# Designing a minibinder for a DUF1934 domain-containing protein

Target sequence: MKDIRLKIVGKQLYGFAEEEEQMEFVTEGTYHDAGDMVVLTYDETDVAGIPGCTTSLEIRGGNVRMKRHGDTVPIDTEIQFEKGKRFSGFYDTPYGAVEMEVLTDDVVNNINRAKGIGSLNIDYHISLRGLSEGRSRLNIEIL

Starting binder sequence: NKELKEKEKKLKKELKQVFKEMKEVHEEYEEKMKGLDDEEKEELEEEKQEILAELVFQEMYLYFKLAKVKQQQ

Predicted structure:
Amino acid sequence: MKDIRLKIVGKQLYGFAEEEEQMEFVTEGTYHDAGDMVVLTYDETDVAGIPGCTTSLEIRGGNVRMKRHGDTVPIDTEIQFEKGKRFSGFYDTPYGAVEMEVLTDDVVNNINRAKGIGSLNIDYHISLRGLSEGRSRLNIEIL
Amino acid sequence: NKELKEKEKKLKKELKQVFKEMKEVHEEYEEKMKGLDDEEKEELEEEKQEILAELVFQEMYLYFKLAKVKQQQ
Repeated sequence: MKDIRLKIVGKQLYGFAEEEEQMEFVTEGTYHDAGDMVVLTYDETDVAGIPGCTTSLEIRGGNVRMKRHGDTVPIDTEIQFEKGKRFSGFYDTPYGAVEMEVLTDDVVNNINRAKGIGSLNIDYHISLRGLSEGRSRLNIEIL
Repeated sequence: NKELKEKEKKLKKELKQVFKEMKEVHEEYEEKMKGLDDEEKEELEEEKQEILAELVFQEMYLYFKLAKVKQQQ
């Protein structure tokens, strides 16, 4: 397990929004090569009185399992990404869970496991209860 | 930068309001479900999830905007 810095770039077009939103930030995280997969972990910050969660990415080639876990809040959300696949699950909030579907358009894994550097790109669509569909792109770069 | 700090404060306030609304919805539906059988509770849970879905999208939108403002500082 190795302490790293991650550059995270998100692009999101929500069904109710006119323009694509983009954010970019750098965060402290961990890198672990578990043999059959690479695991990246980082913490989210607390916002508006809600404690932040820990995000982990379990990466096996073109398959990514993303998990959000709250230590002090009842959040335990999972999304699986694989090109051309639809994932059904729940998005947790402190006040209830919402049915979620994710259709993965693409996963591009350019992580060099020998060097522990590179990037991961995920393009996907998300819907909650079939209402308000959104398109998302996630890029994670190991710095 | 005063303008970015004020925008951050406004976005945090908007996000806090979204969470407050989620809490109010949760409490309202918990009260409605008292004494109901499993089929009736399931119907109310479907209604609750429709309301929560819209609020979660608002949360996601505000999180993105807040992250962008914080990055610009």

All structures and binding outcomes here are computed, and none has been checked by experiment.

## Binder helix 2 beside the target's Tyr95 and Arg129

The first candidate, Q49W, is predicted to bind worse than the starting design. Gln49, on the binder's helix 2, hydrogen-bonds to the backbone of the target's Glu99. Tryptophan lies across target residues Gly96 to Val98 but loses that bond, suggesting that added surface is a poor substitute for a polar contact here.

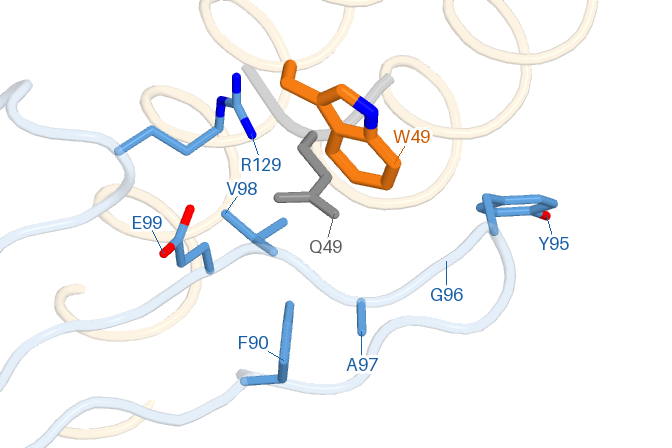
Q49W near the target's Gly96 to Glu99 and Arg129, with the old side chain gray, the new one orange and target residues blue. These views use one predicted model apiece and draw its polar contacts as dashes; the text follows the consensus of the predictions, so the two can differ.

Next door, K48Q leaves predicted binding about the same and is not kept. The binder's Lys48 donates a hydrogen bond to the backbone of the target's Tyr95, whereas glutamine finds no lasting partner. The binder's His26 also loses its bond there, though a new salt bridge from binder Lys68 to target Glu21 may compensate.

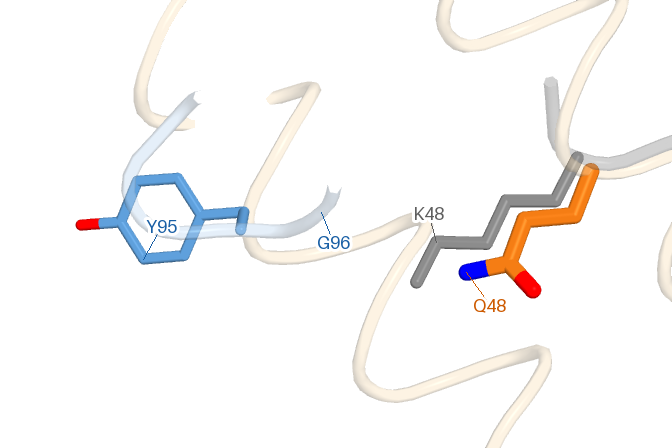
K48Q beside the target's Tyr95 and Gly96.

With A53L, the binder is far less likely to bind, by the model. Ala53 sits on helix 2 against the target's Leu128 and Arg129. The leucine candidate cannot be placed reliably on the target, plausibly because this spot has room for little more than a methyl group.

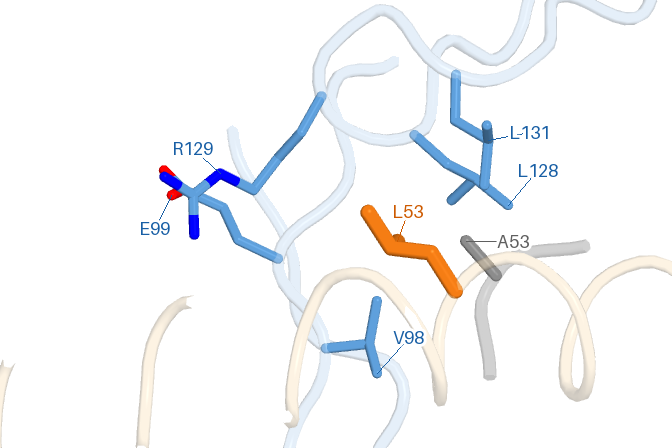
A53L among the target's Val98, Leu128, Arg129 and Leu131.

## Nonpolar contacts on both binder helices

F19W makes no appreciable difference to expected affinity, so the starting design remains the running best. On helix 1, both phenylalanine and tryptophan rest against the target's loop residues Ala48 and Ile50. The larger ring fits but finds no new partner.

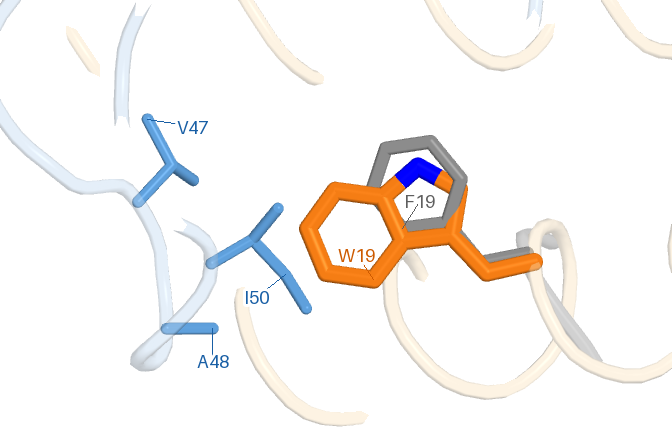
F19W next to the target's Val47, Ala48 and Ile50.

F57M is predicted to improve binding and becomes the running best. Phe57, on helix 2, touches the target's Tyr14, Leu128 and Ser132. Methionine keeps Leu128 and trades the others for Leu131 and Glu133, while the binder's Glu54 also reaches Leu131. A flexible side chain may follow this loop more closely than a rigid ring.

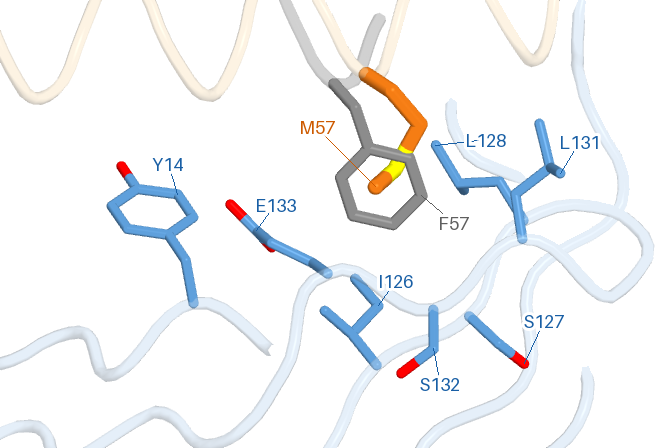
F57M with the target's Tyr14, Leu128 and Leu131 to Glu133.

M22W is expected to reduce affinity sharply and is discarded. Met22, on helix 1, leans against the target's Tyr95, and tryptophan adds a contact with Thr93. However, the salt bridge from binder Glu50 to target Arg129 disappears, as does the new Glu54 contact. The bulky ring may shift the way the whole binder sits.

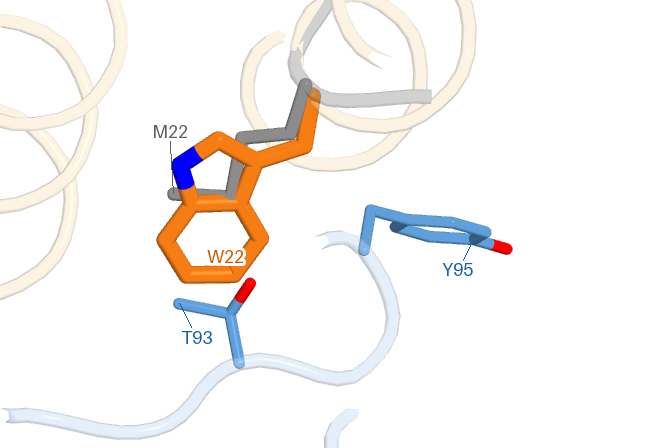
M22W beside the target's Thr93 and Tyr95.

## The target strands around Glu21 and Met23

Combining K12G, F19T and F64V leaves predicted binding essentially unchanged, and none is kept. On helix 1, glycine gives up Lys12's marginal contact with the target's Ala48, and Thr19 meets target Tyr95 instead of Ala48 and Ile50. On helix 2, Phe64 spans the target's Gly10 to Gln12 and Glu21 to Met23, whereas valine reaches only Glu21. The contacts do not explain why these losses cost so little.

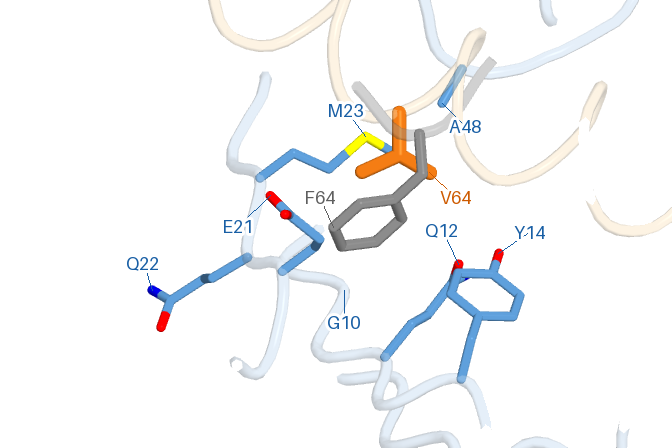
F64V with the target's Gly10, Gln12 and Glu21 to Met23.

The A67T candidate is predicted to bind better, and it joins F57M in the running best. Near the end of helix 2, Ala67 touches only the target's Met23, while threonine also reaches Phe25, probably filling spare room. Hydrogen bonds also appear from binder Glu59 to target Tyr91 and from binder Tyr63 to target Glu44.

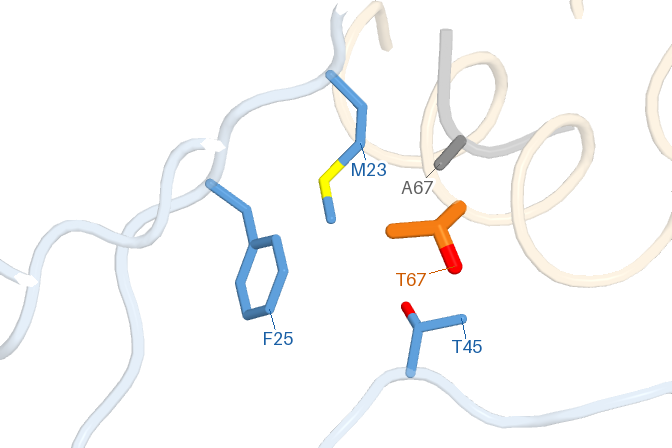
A67T near the target's Met23, Phe25 and Thr45.

## The center of the interface and the target's Tyr95 loop

Together, E46I, L52D and E59L are predicted to impair binding severely, and all three helix 2 mutations are dropped. Ile46 cannot make Glu46's salt bridge to the target's Arg129. Leu52 covers target Gly96, but aspartate only grazes Tyr95 and Val98, bringing charge to a largely nonpolar patch. Leu59 exchanges a hydrogen bond to target Tyr91 for contact with Ile75. Any of these could contribute to the decline.

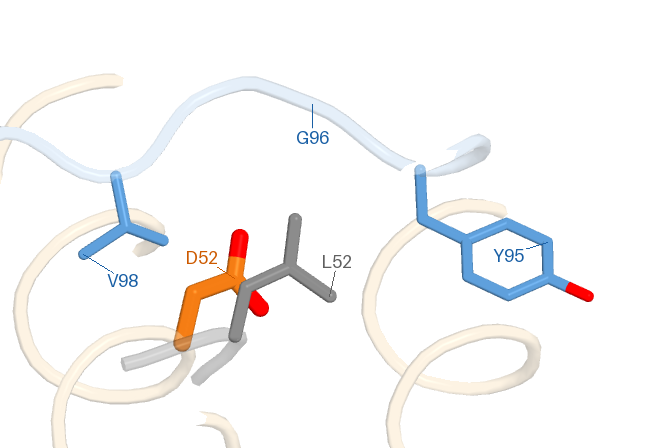
L52D by the target's Tyr95, Gly96 and Val98.

A candidate carrying A53D, V56I and Y63F is much less likely to bind, by the model, and is set aside. It has no dependable bound arrangement, so only the old helix 2 contacts offer clues. Aspartate adds size and charge where Ala53 faces the target's Leu128, isoleucine enlarges Val56 against target Tyr91 and Leu128, and phenylalanine lacks the hydroxyl that Tyr63 offers to target Glu44. Crowding at position 53 would agree with A53L, but this candidate cannot isolate it.

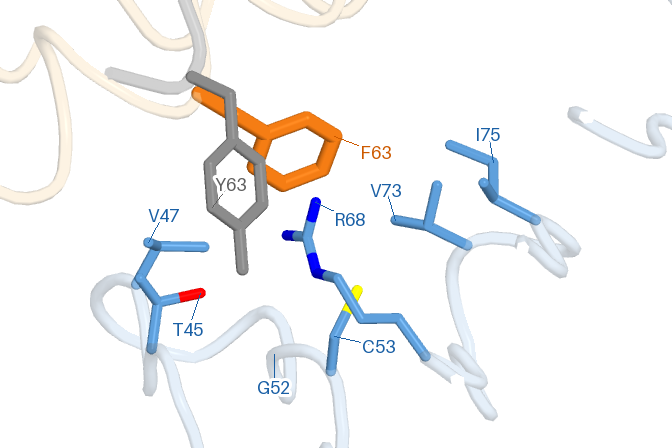
Y63F among the target's Thr45, Val47, Cys53 and Val73.

H26L is predicted to bind far worse, leaving the running best as it is. On helix 1, His26 both touches the target's Tyr95 and hydrogen-bonds to its backbone, while leucine keeps only the touch. The binder's Lys48 and Gln49 also lose their bonds to the target backbone at Tyr95 and Glu99. Since the K48Q candidate tolerated losing the Tyr95 bonds, the cause may be this wider disturbance or a nonpolar group placed against polar backbone atoms.

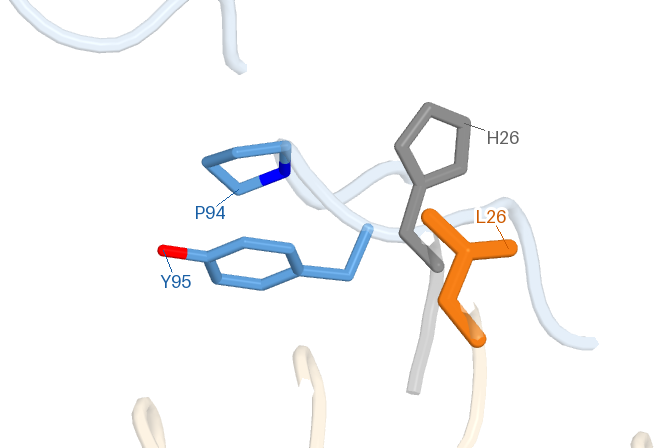
H26L next to the target's Pro94 and Tyr95.

## Polar side chains around the rim

K34A, E50D and Q71A together are expected to enhance affinity, and all three enter the running best. Position 34, in the binder's loop, has no persistent target contact before or after. On helix 2, Asp50 preserves the salt bridge to the target's Arg129, while Ala71 only skims target Glu24, where Gln71 rested, and Phe25. The binder's Leu52 and Ala53 gain contact with target Val98 and Arg129, respectively. This hints at a closer fit, though no single mutation can take the credit.

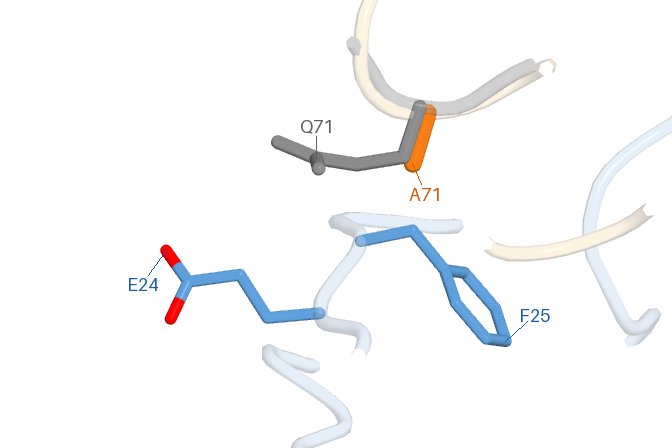
Q71A beside the target's Glu24 and Phe25.

Predicted binding holds about level with Q49D, which is not adopted. Aspartate loses Gln49's hydrogen bond to the backbone of the target's Glu99 but forms a salt bridge with target Arg129. Unlike tryptophan, it replaces one polar interaction with another, which may be why it is tolerated.

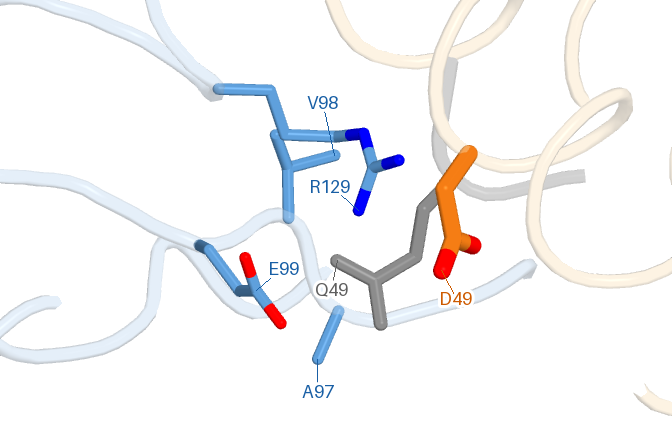
Q49D near the target's Ala97 to Glu99 and Arg129.

E8R has little effect on expected affinity and is also left out. Early in helix 1, Glu8 just brushes the target's Val47 and Ala48, and arginine settles against Ala48. Neither forms a salt bridge, so charge seems unimportant at this edge.

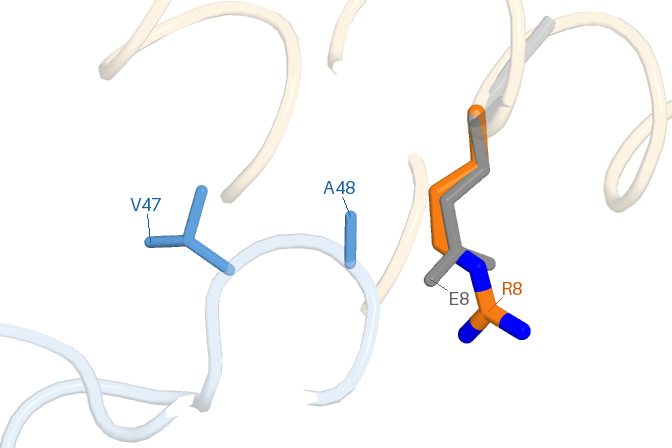
E8R by the target's Val47 and Ala48.

## The nonpolar face of binder helix 2

V56A is predicted to impair binding, so valine stays. Val56 bridges the target's Tyr91 and Leu128, whereas alanine reaches only Tyr91. Removing two methyl groups probably leaves a gap in the middle of the interface.

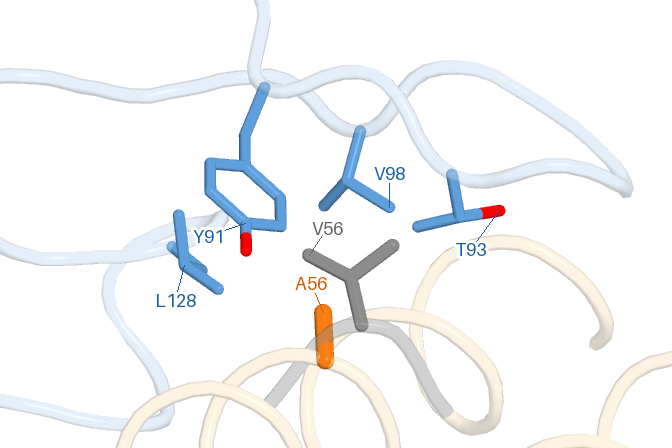
V56A with the target's Tyr91, Thr93, Val98 and Leu128.

The F64H candidate is predicted to bind worse and is not carried forward. Histidine keeps Phe64's contacts with the target's Glu21 and Met23 but loses Gly10, Gln12 and Gln22. Binder Tyr63 also loses its hydrogen bond to target Glu44. Valine covered even less without a net penalty, albeit alongside other mutations, so histidine's polarity may matter more than the lost area.

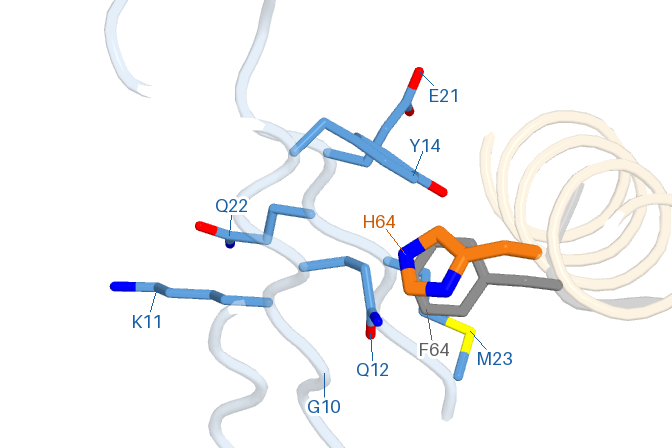
F64H over the target's Gly10 to Gln12 and Glu21 to Met23.

## What the target asks of a binder

The best design overall carries K34A, E50D, F57M, A67T and Q71A. It has a confidently modelled interface and is predicted to bind far better than the starting design.

Final binder sequence: NKELKEKEKKLKKELKQVFKEMKEVHEEYEEKMAGLDDEEKEELEEEKQDILAELVMQEMYLYFKLTKVKAQQ

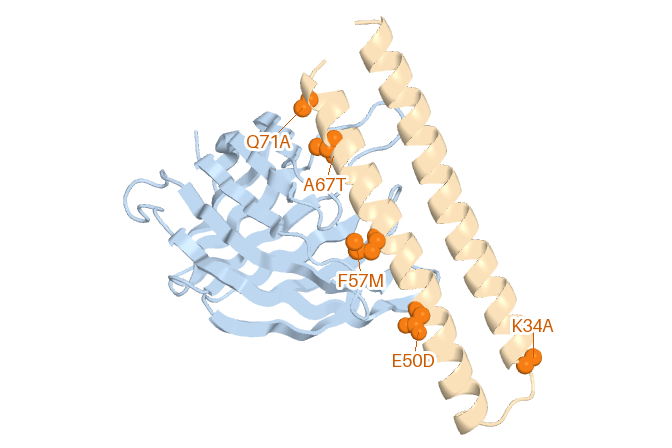
The final complex, with the target pale blue, the binder pale orange and the side chains that differ from the start as orange spheres.

The predictions favor a closely fitted helix 2. Around the target's Tyr91, Leu128 and neighboring loop, they prefer a small alanine at binder position 53, valine at 56 and flexible methionine at 57. Farther along, threonine at 67 suits the target's Met23 and Phe25, and phenylalanine at 64 fares better than histidine.

Polar contacts frame this surface. On helix 1, His26 meets the backbone of the target's Tyr95, with Met22 against that residue's side. Binder position 49 accepts glutamine or aspartate, either of which finds a polar partner. Acidic residues at 46 and 50 pair with the target's Arg129, although their individual worth is untested, as is that of the binder's Leu52, Glu59 and Tyr63. Binder positions 8, 19 and 48 appear more forgiving.

The predictions argue against added bulk at binder positions 22, 49 and 53, shrinking Val56, and replacing His26 with leucine. On this target, a larger side chain that touches more residues can still lower predicted affinity if polar contacts are lost along the way.